The target is 5-carboxymethyl-2-hydroxymuconate Delta-isomerase from Neisseriaceae: MPHLVIEYNRSLPLDTVALMRSCHEGLRQSGCFAEADIKIRTMAYDDCLVGGQTRNFIHAALLLMAGRGGEVKKQLAETVAENIRSAVPPHIAYCEITVETRDLAAESYTKIYCRAEAYI

The starting nanobody, numbered sequentially along its chain: QVQLQESGGGLVQAGGSLRLSCAASGSSIGRNLMGWYRQAPGKQRELLASIYLDFIIYYADSVKDRFTISRDNAKNTVYLQINSLKPEDTAVYYCNSRRYRVRGPDENYWGQGTQVTVSS

Here is the predicted structure of the unmutated complex.
Amino acid sequence: MPHLVIEYNRSLPLDTVALMRSCHEGLRQSGCFAEADIKIRTMAYDDCLVGGQTRNFIHAALLLMAGRGGEVKKQLAETVAENIRSAVPPHIAYCEITVETRDLAAESYTKIYCRAEAYI
Amino acid sequence: QVQLQESGGGLVQAGGSLRLSCAASGSSIGRNLMGWYRQAPGKQRELLASIYLDFIIYYADSVKDRFTISRDNAKNTVYLQINSLKPEDTAVYYCNSRRYRVRGPDENYWGQGTQVTVSS
């Protein structure tokens, strides 16, 4: 835990591997998470409107356990927004970037491991 | 605060090469978006190449395959190798350091520039 889910319009020519690595580095450097727990993924949408128009946008949701203060969560969202912005190709004339945090309740979240037994 | 100092410019014959350096002081550039621009007399400053986190690299089409950006974080220095130079590459070459901020103005620093003159 955390999960970062990044959504964008497919016509936006992102290097999504680079984008995920940028965001991973920002979350790692925040000191809020164990590096091994950071999970990032992207989803492209074929059909998108912004203000009734076809425009570029990136929206990310950072899912994290409840209990962090509002200022910490705001700073995390701002860090992710900065990381996303730095990964957008410089020839893109316009792109809206939004980031939100979402609290997960411990009572409805679980994590287990699937680990291969030793290769014998 | 970041101060940038370009070097390595000069007069070179067409087909020649130069290695431009941008030494940064004041703070580390390791988390900054570093760029090389050029400006010929009477023209607008144009982006040639940028590098972020050593793996997010952009090149303008006009210089792709001839120019190579790199950096050495231990020396706090960014390089631009400029090969197969043409008279139309004659310009002042500028180093730029950016960090996009949600709170407050973006960090955006320029060097003084280094002249590259390519003779036919």

All structures and binding outcomes described here were computed, not measured.

The first design made the edit R31N in CDR1, where the arginine lay against target Q29 and hydrogen-bonded to it. The edit was predicted to be beneficial and was carried forward. N31 kept the hydrogen bond without the packing, perhaps because a short amide can make that bond with less flexibility to give up.

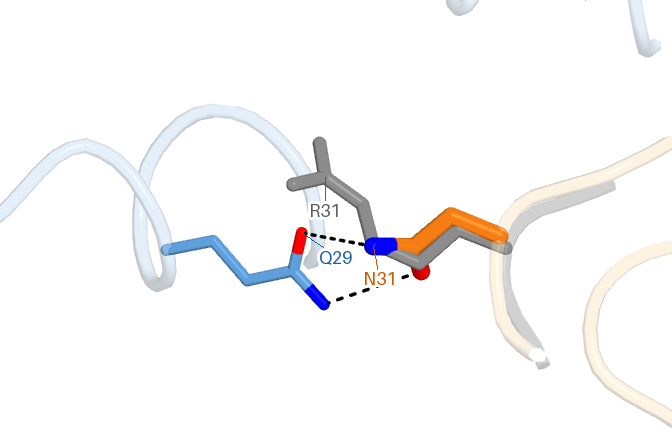
R31N beside target Q29, with the old side chain in gray, the new one in orange and target residues in blue. Here and below, any dashes link polar atoms that lie close in one sampled model; only those that persist from model to model count as bonds in the text.

Y52N, in CDR2, replaced a tyrosine that hydrogen-bonded to target N83 and rested on S86. It was predicted to be strongly deleterious, leaving no reliable binding pose. Asparagine can also form hydrogen bonds, but probably lacked the reach and surface of the ring.

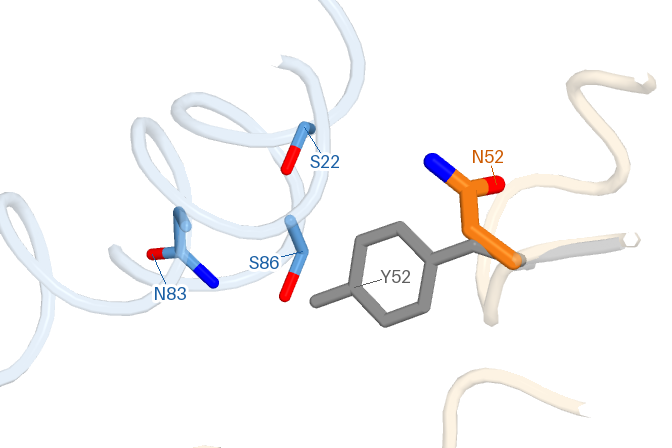
Y52N laid onto the earlier design's pose, with target S22, N83 and S86.

Further along CDR2, I56L changed an isoleucine nestled against target A18 and A87. Although the two side chains are isomers, the predicted effect was severely deleterious. The nanobody could not be placed with confidence, suggesting that the position of the branch mattered between these helical alanines.

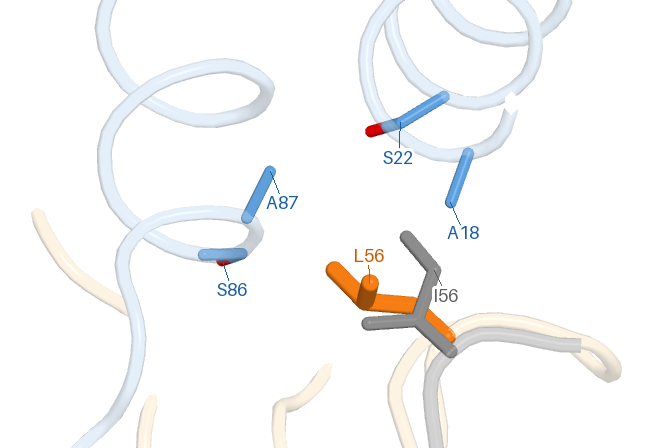
I56L near target A18, S22, S86 and A87.

The next design combined F55D and Y100S. In CDR2, F55 lay against target R21, while Y100 in CDR3 covered target R85 and S86 and hydrogen-bonded to R85. The pair was predicted to be highly deleterious, with no dependable pose. Aspartate might in principle pair with R21, but two aromatic surfaces vanished at once, and their effects could not be separated.

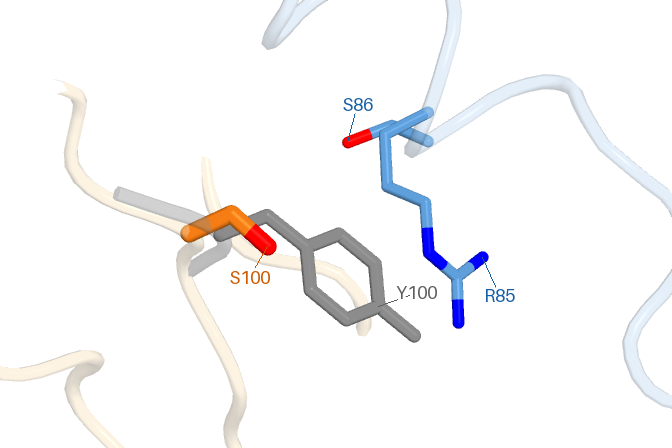
Y100S laid onto the earlier design's pose, with target R85 and S86.

Y58L altered the CDR2 tyrosine that sat on P90, in a target loop. This was predicted to be strongly deleterious, and the binding mode became uncertain. Aromatic rings stack well on proline, and leucine presumably could not supply that flat face.

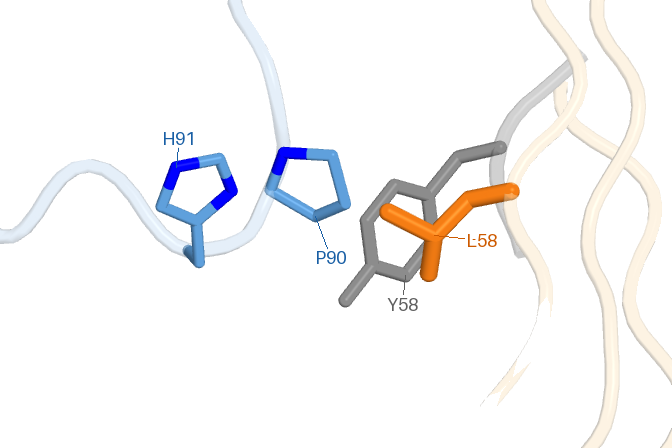
Y58L beside target P90 and H91.

I56M returned to the isoleucine touching target A18 and A87. The prediction was again severely deleterious, with no convincing complex. Methionine, like leucine, is hydrophobic but lacks a branch at the beta carbon, so the site seemed to need a particular compact shape.

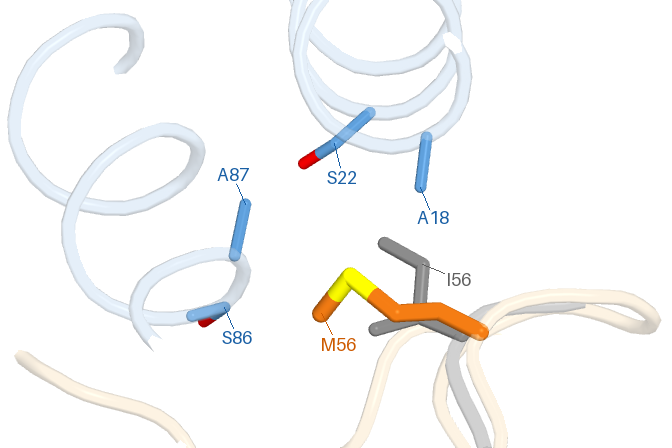
I56M near target A18, S22, S86 and A87.

With Y52L, leucine took over from the tyrosine contacting target N83 and S86. It was predicted to be highly deleterious and gave no trustworthy pose. Neither a small amide nor an aliphatic group had substituted here, which suggested a need for the ring, its hydroxyl or both.

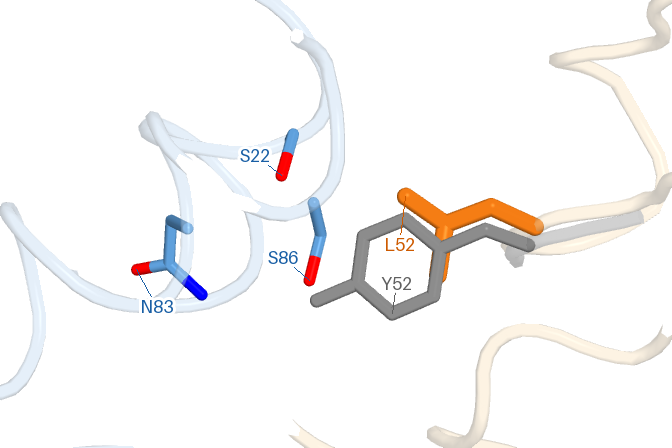
Y52L among target S22, N83 and S86.

Y52W and Y100K together replaced the tyrosines hydrogen-bonded to target N83 and R85, both of which also touched S86. A large deleterious effect was predicted, and the pose was unresolved. Tryptophan may have been too bulky, or lysine poorly suited to the positively charged R85; either could have been responsible.

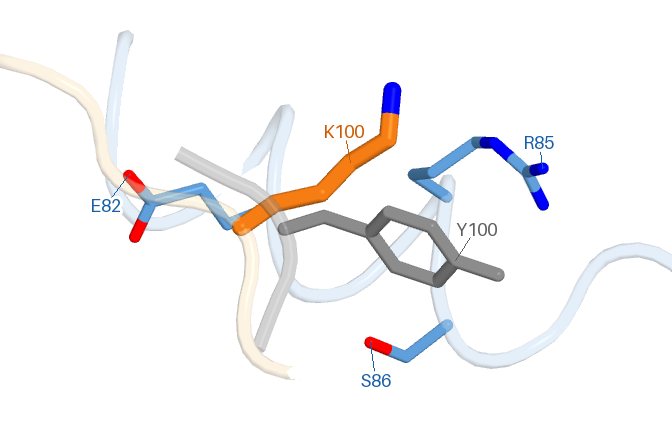
Y100K laid onto the earlier design's pose, with target E82, R85 and S86.

Y100F removed only the hydroxyl from the tyrosine that bonded to target R85 and lay across R85 and S86. The edit was predicted to be neutral and was not kept. F100 lost the hydrogen bond but still leaned on both residues, implying that the ring did most of the work.

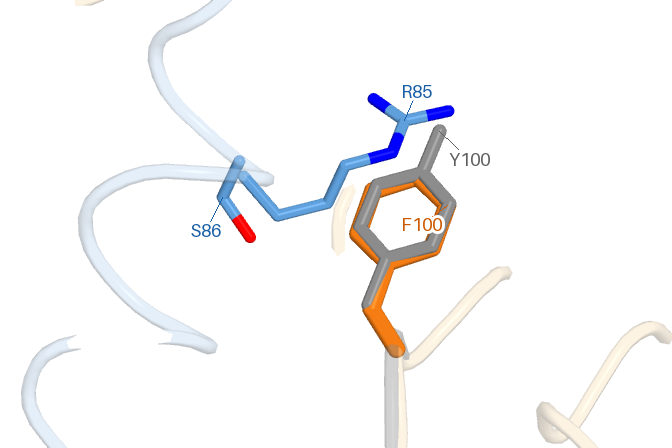
Y100F against target R85 and S86.

Y100Q put a flexible amide in place of the same tyrosine over target R85 and S86. This change was predicted to be strongly deleterious. No reliable pose remained, and the contrast with phenylalanine suggested that hydrogen-bonding ability could not make up for the aromatic surface.

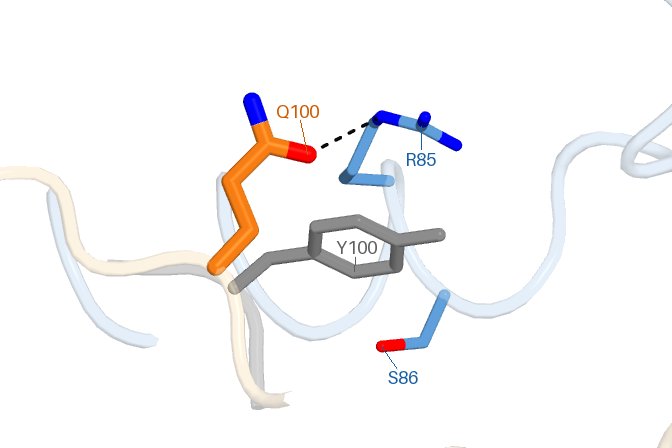
Y100Q beside target R85 and S86.

R101K changed the CDR3 arginine that formed a salt bridge with target E82. Its predicted effect was neutral, so the arginine stayed. K101 only grazed E82, which hinted that this salt bridge contributed little or that a nearby positive charge sufficed.

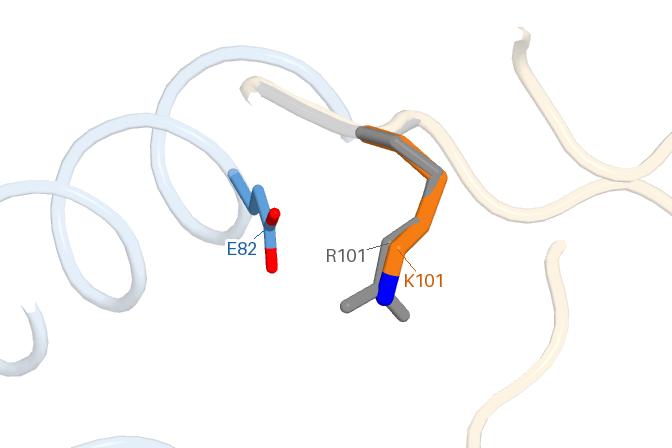
R101K near target E82.

Another design paired F55L with R103S. F55 rested on target R21, and R103 in CDR3 lay along target E78, forming salt bridges with it and with E71. Together the edits were predicted to be severely deleterious, without a credible binding mode. Losing the ring, the charge pairing or both could explain this.

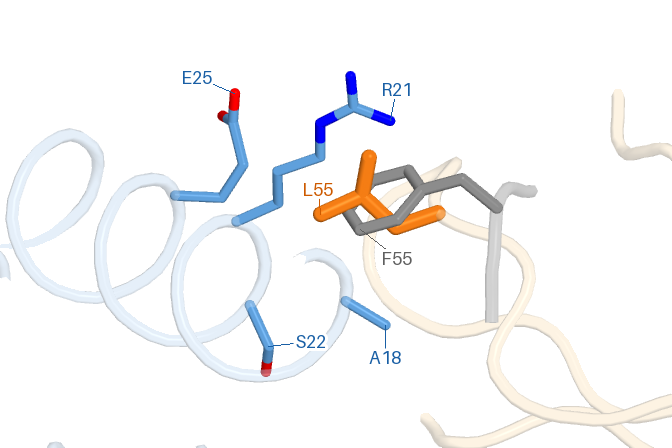
F55L near target A18, R21, S22 and E25.

I56P and V102T were also tried together. I56 touched target A18 and A87, while V102 in CDR3 sat against target E78 and made a backbone hydrogen bond to E82. The combination was predicted to be highly deleterious and yielded no dependable complex. Proline may have distorted CDR2, and threonine added polarity to a packed position, but neither edit was tested alone.

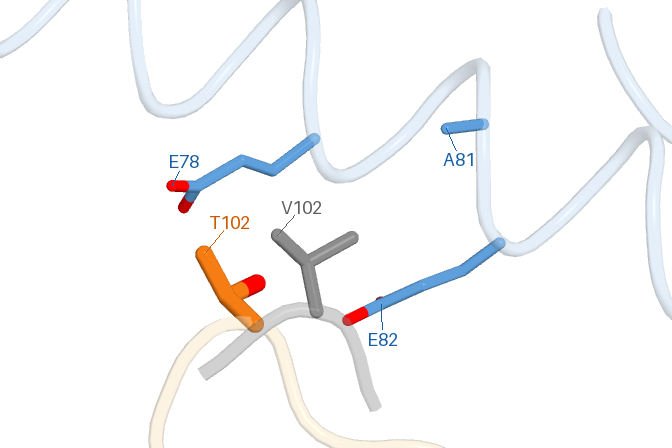
V102T laid onto the earlier design's pose, with target E78, A81 and E82.

L53F enlarged the CDR2 leucine lying on target S22 and E25. This was predicted to be beneficial, and the design, which also carried N31, became the best design so far. F53 touched the same residues, so no new partner explained the gain; the broader ring may simply have covered the helix better.

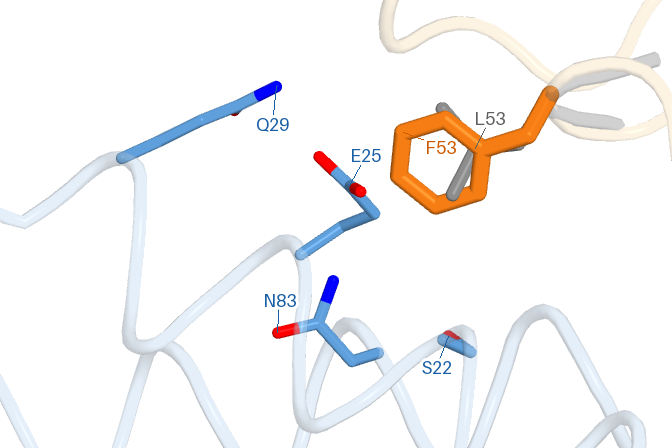
L53F among target S22, E25, Q29 and N83.

On that background came D54S and I56V, both in CDR2. D54 only brushed target R21, and I56 still contacted target A18 and A87. The pair was predicted to be strongly beneficial, and both edits were kept. S54 made no lasting contact with the target, V56 retained both alanines, and the binder's Y52 gained packing against target S22 and N83. Valine keeps the beta branch that leucine and methionine lack, and its smaller size may have let the loop settle closer. Removing the aspartate's charge could equally have helped, so the credit belonged to the pair.

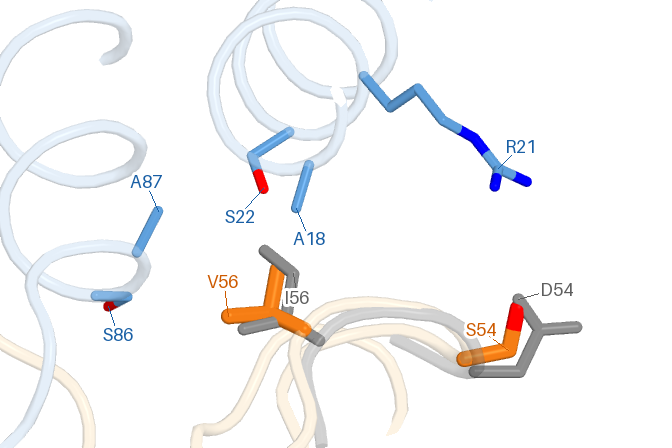
I56V and D54S near target A18, R21, S22, S86 and A87.

F55A cut back the phenylalanine that, in the best design so far, spread across target R21, S22 and E25. The edit was predicted to be strongly deleterious, and a well-defined pose was lost. This isolated change pointed to the side chain as an anchor on the helix, consistent with the earlier paired designs that replaced it.

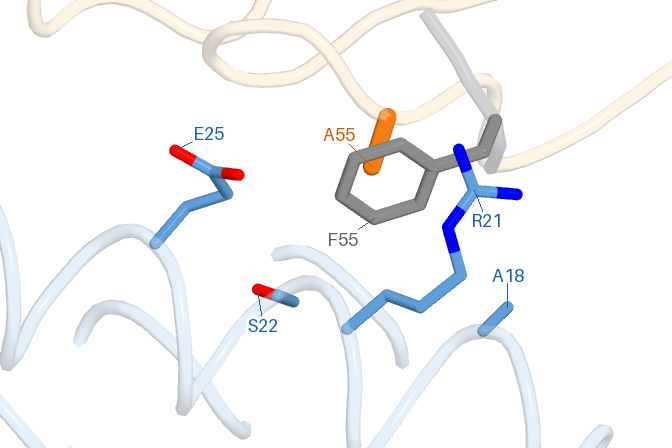
F55A near target A18, R21, S22 and E25.

The best design overall carried R31N, L53F, D54S and I56V, had a confidently modelled interface and was predicted to bind far better than the starting nanobody: QVQLQESGGGLVQAGGSLRLSCAASGSSIGNNLMGWYRQAPGKQRELLASIYFSFVIYYADSVKDRFTISRDNAKNTVYLQINSLKPEDTAVYYCNSRRYRVRGPDENYWGQGTQVTVSS

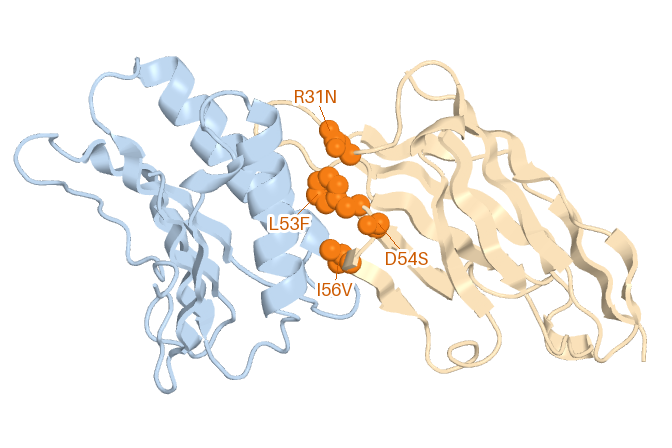
The final complex, with the target in pale blue, the binder in pale orange and the side chains that differ from the start as orange spheres.

Taken together, the predictions favored a binder that laid aromatic rings on this largely helical surface: F53 and F55 over target R21, S22 and E25, Y52 against target S22, N83 and S86, Y58 on target P90, and tyrosine or phenylalanine at 100 over target R85 and S86. Against target A18 and A87 they favored a compact, beta-branched residue at 56, best of all valine accompanied by S54. At 31, asparagine was preferred to arginine as the partner for target Q29.

CDR3 met the acidic target residues E71, E78 and E82 with R101, V102 and R103. Lysine was tolerated at 101, whereas 102 and 103 were changed only in paired edits, leaving their individual importance uncertain. The changes to avoid, according to the predictions, were non-aromatic replacements at 52, 55, 58 or 100, and leucine or methionine at 56.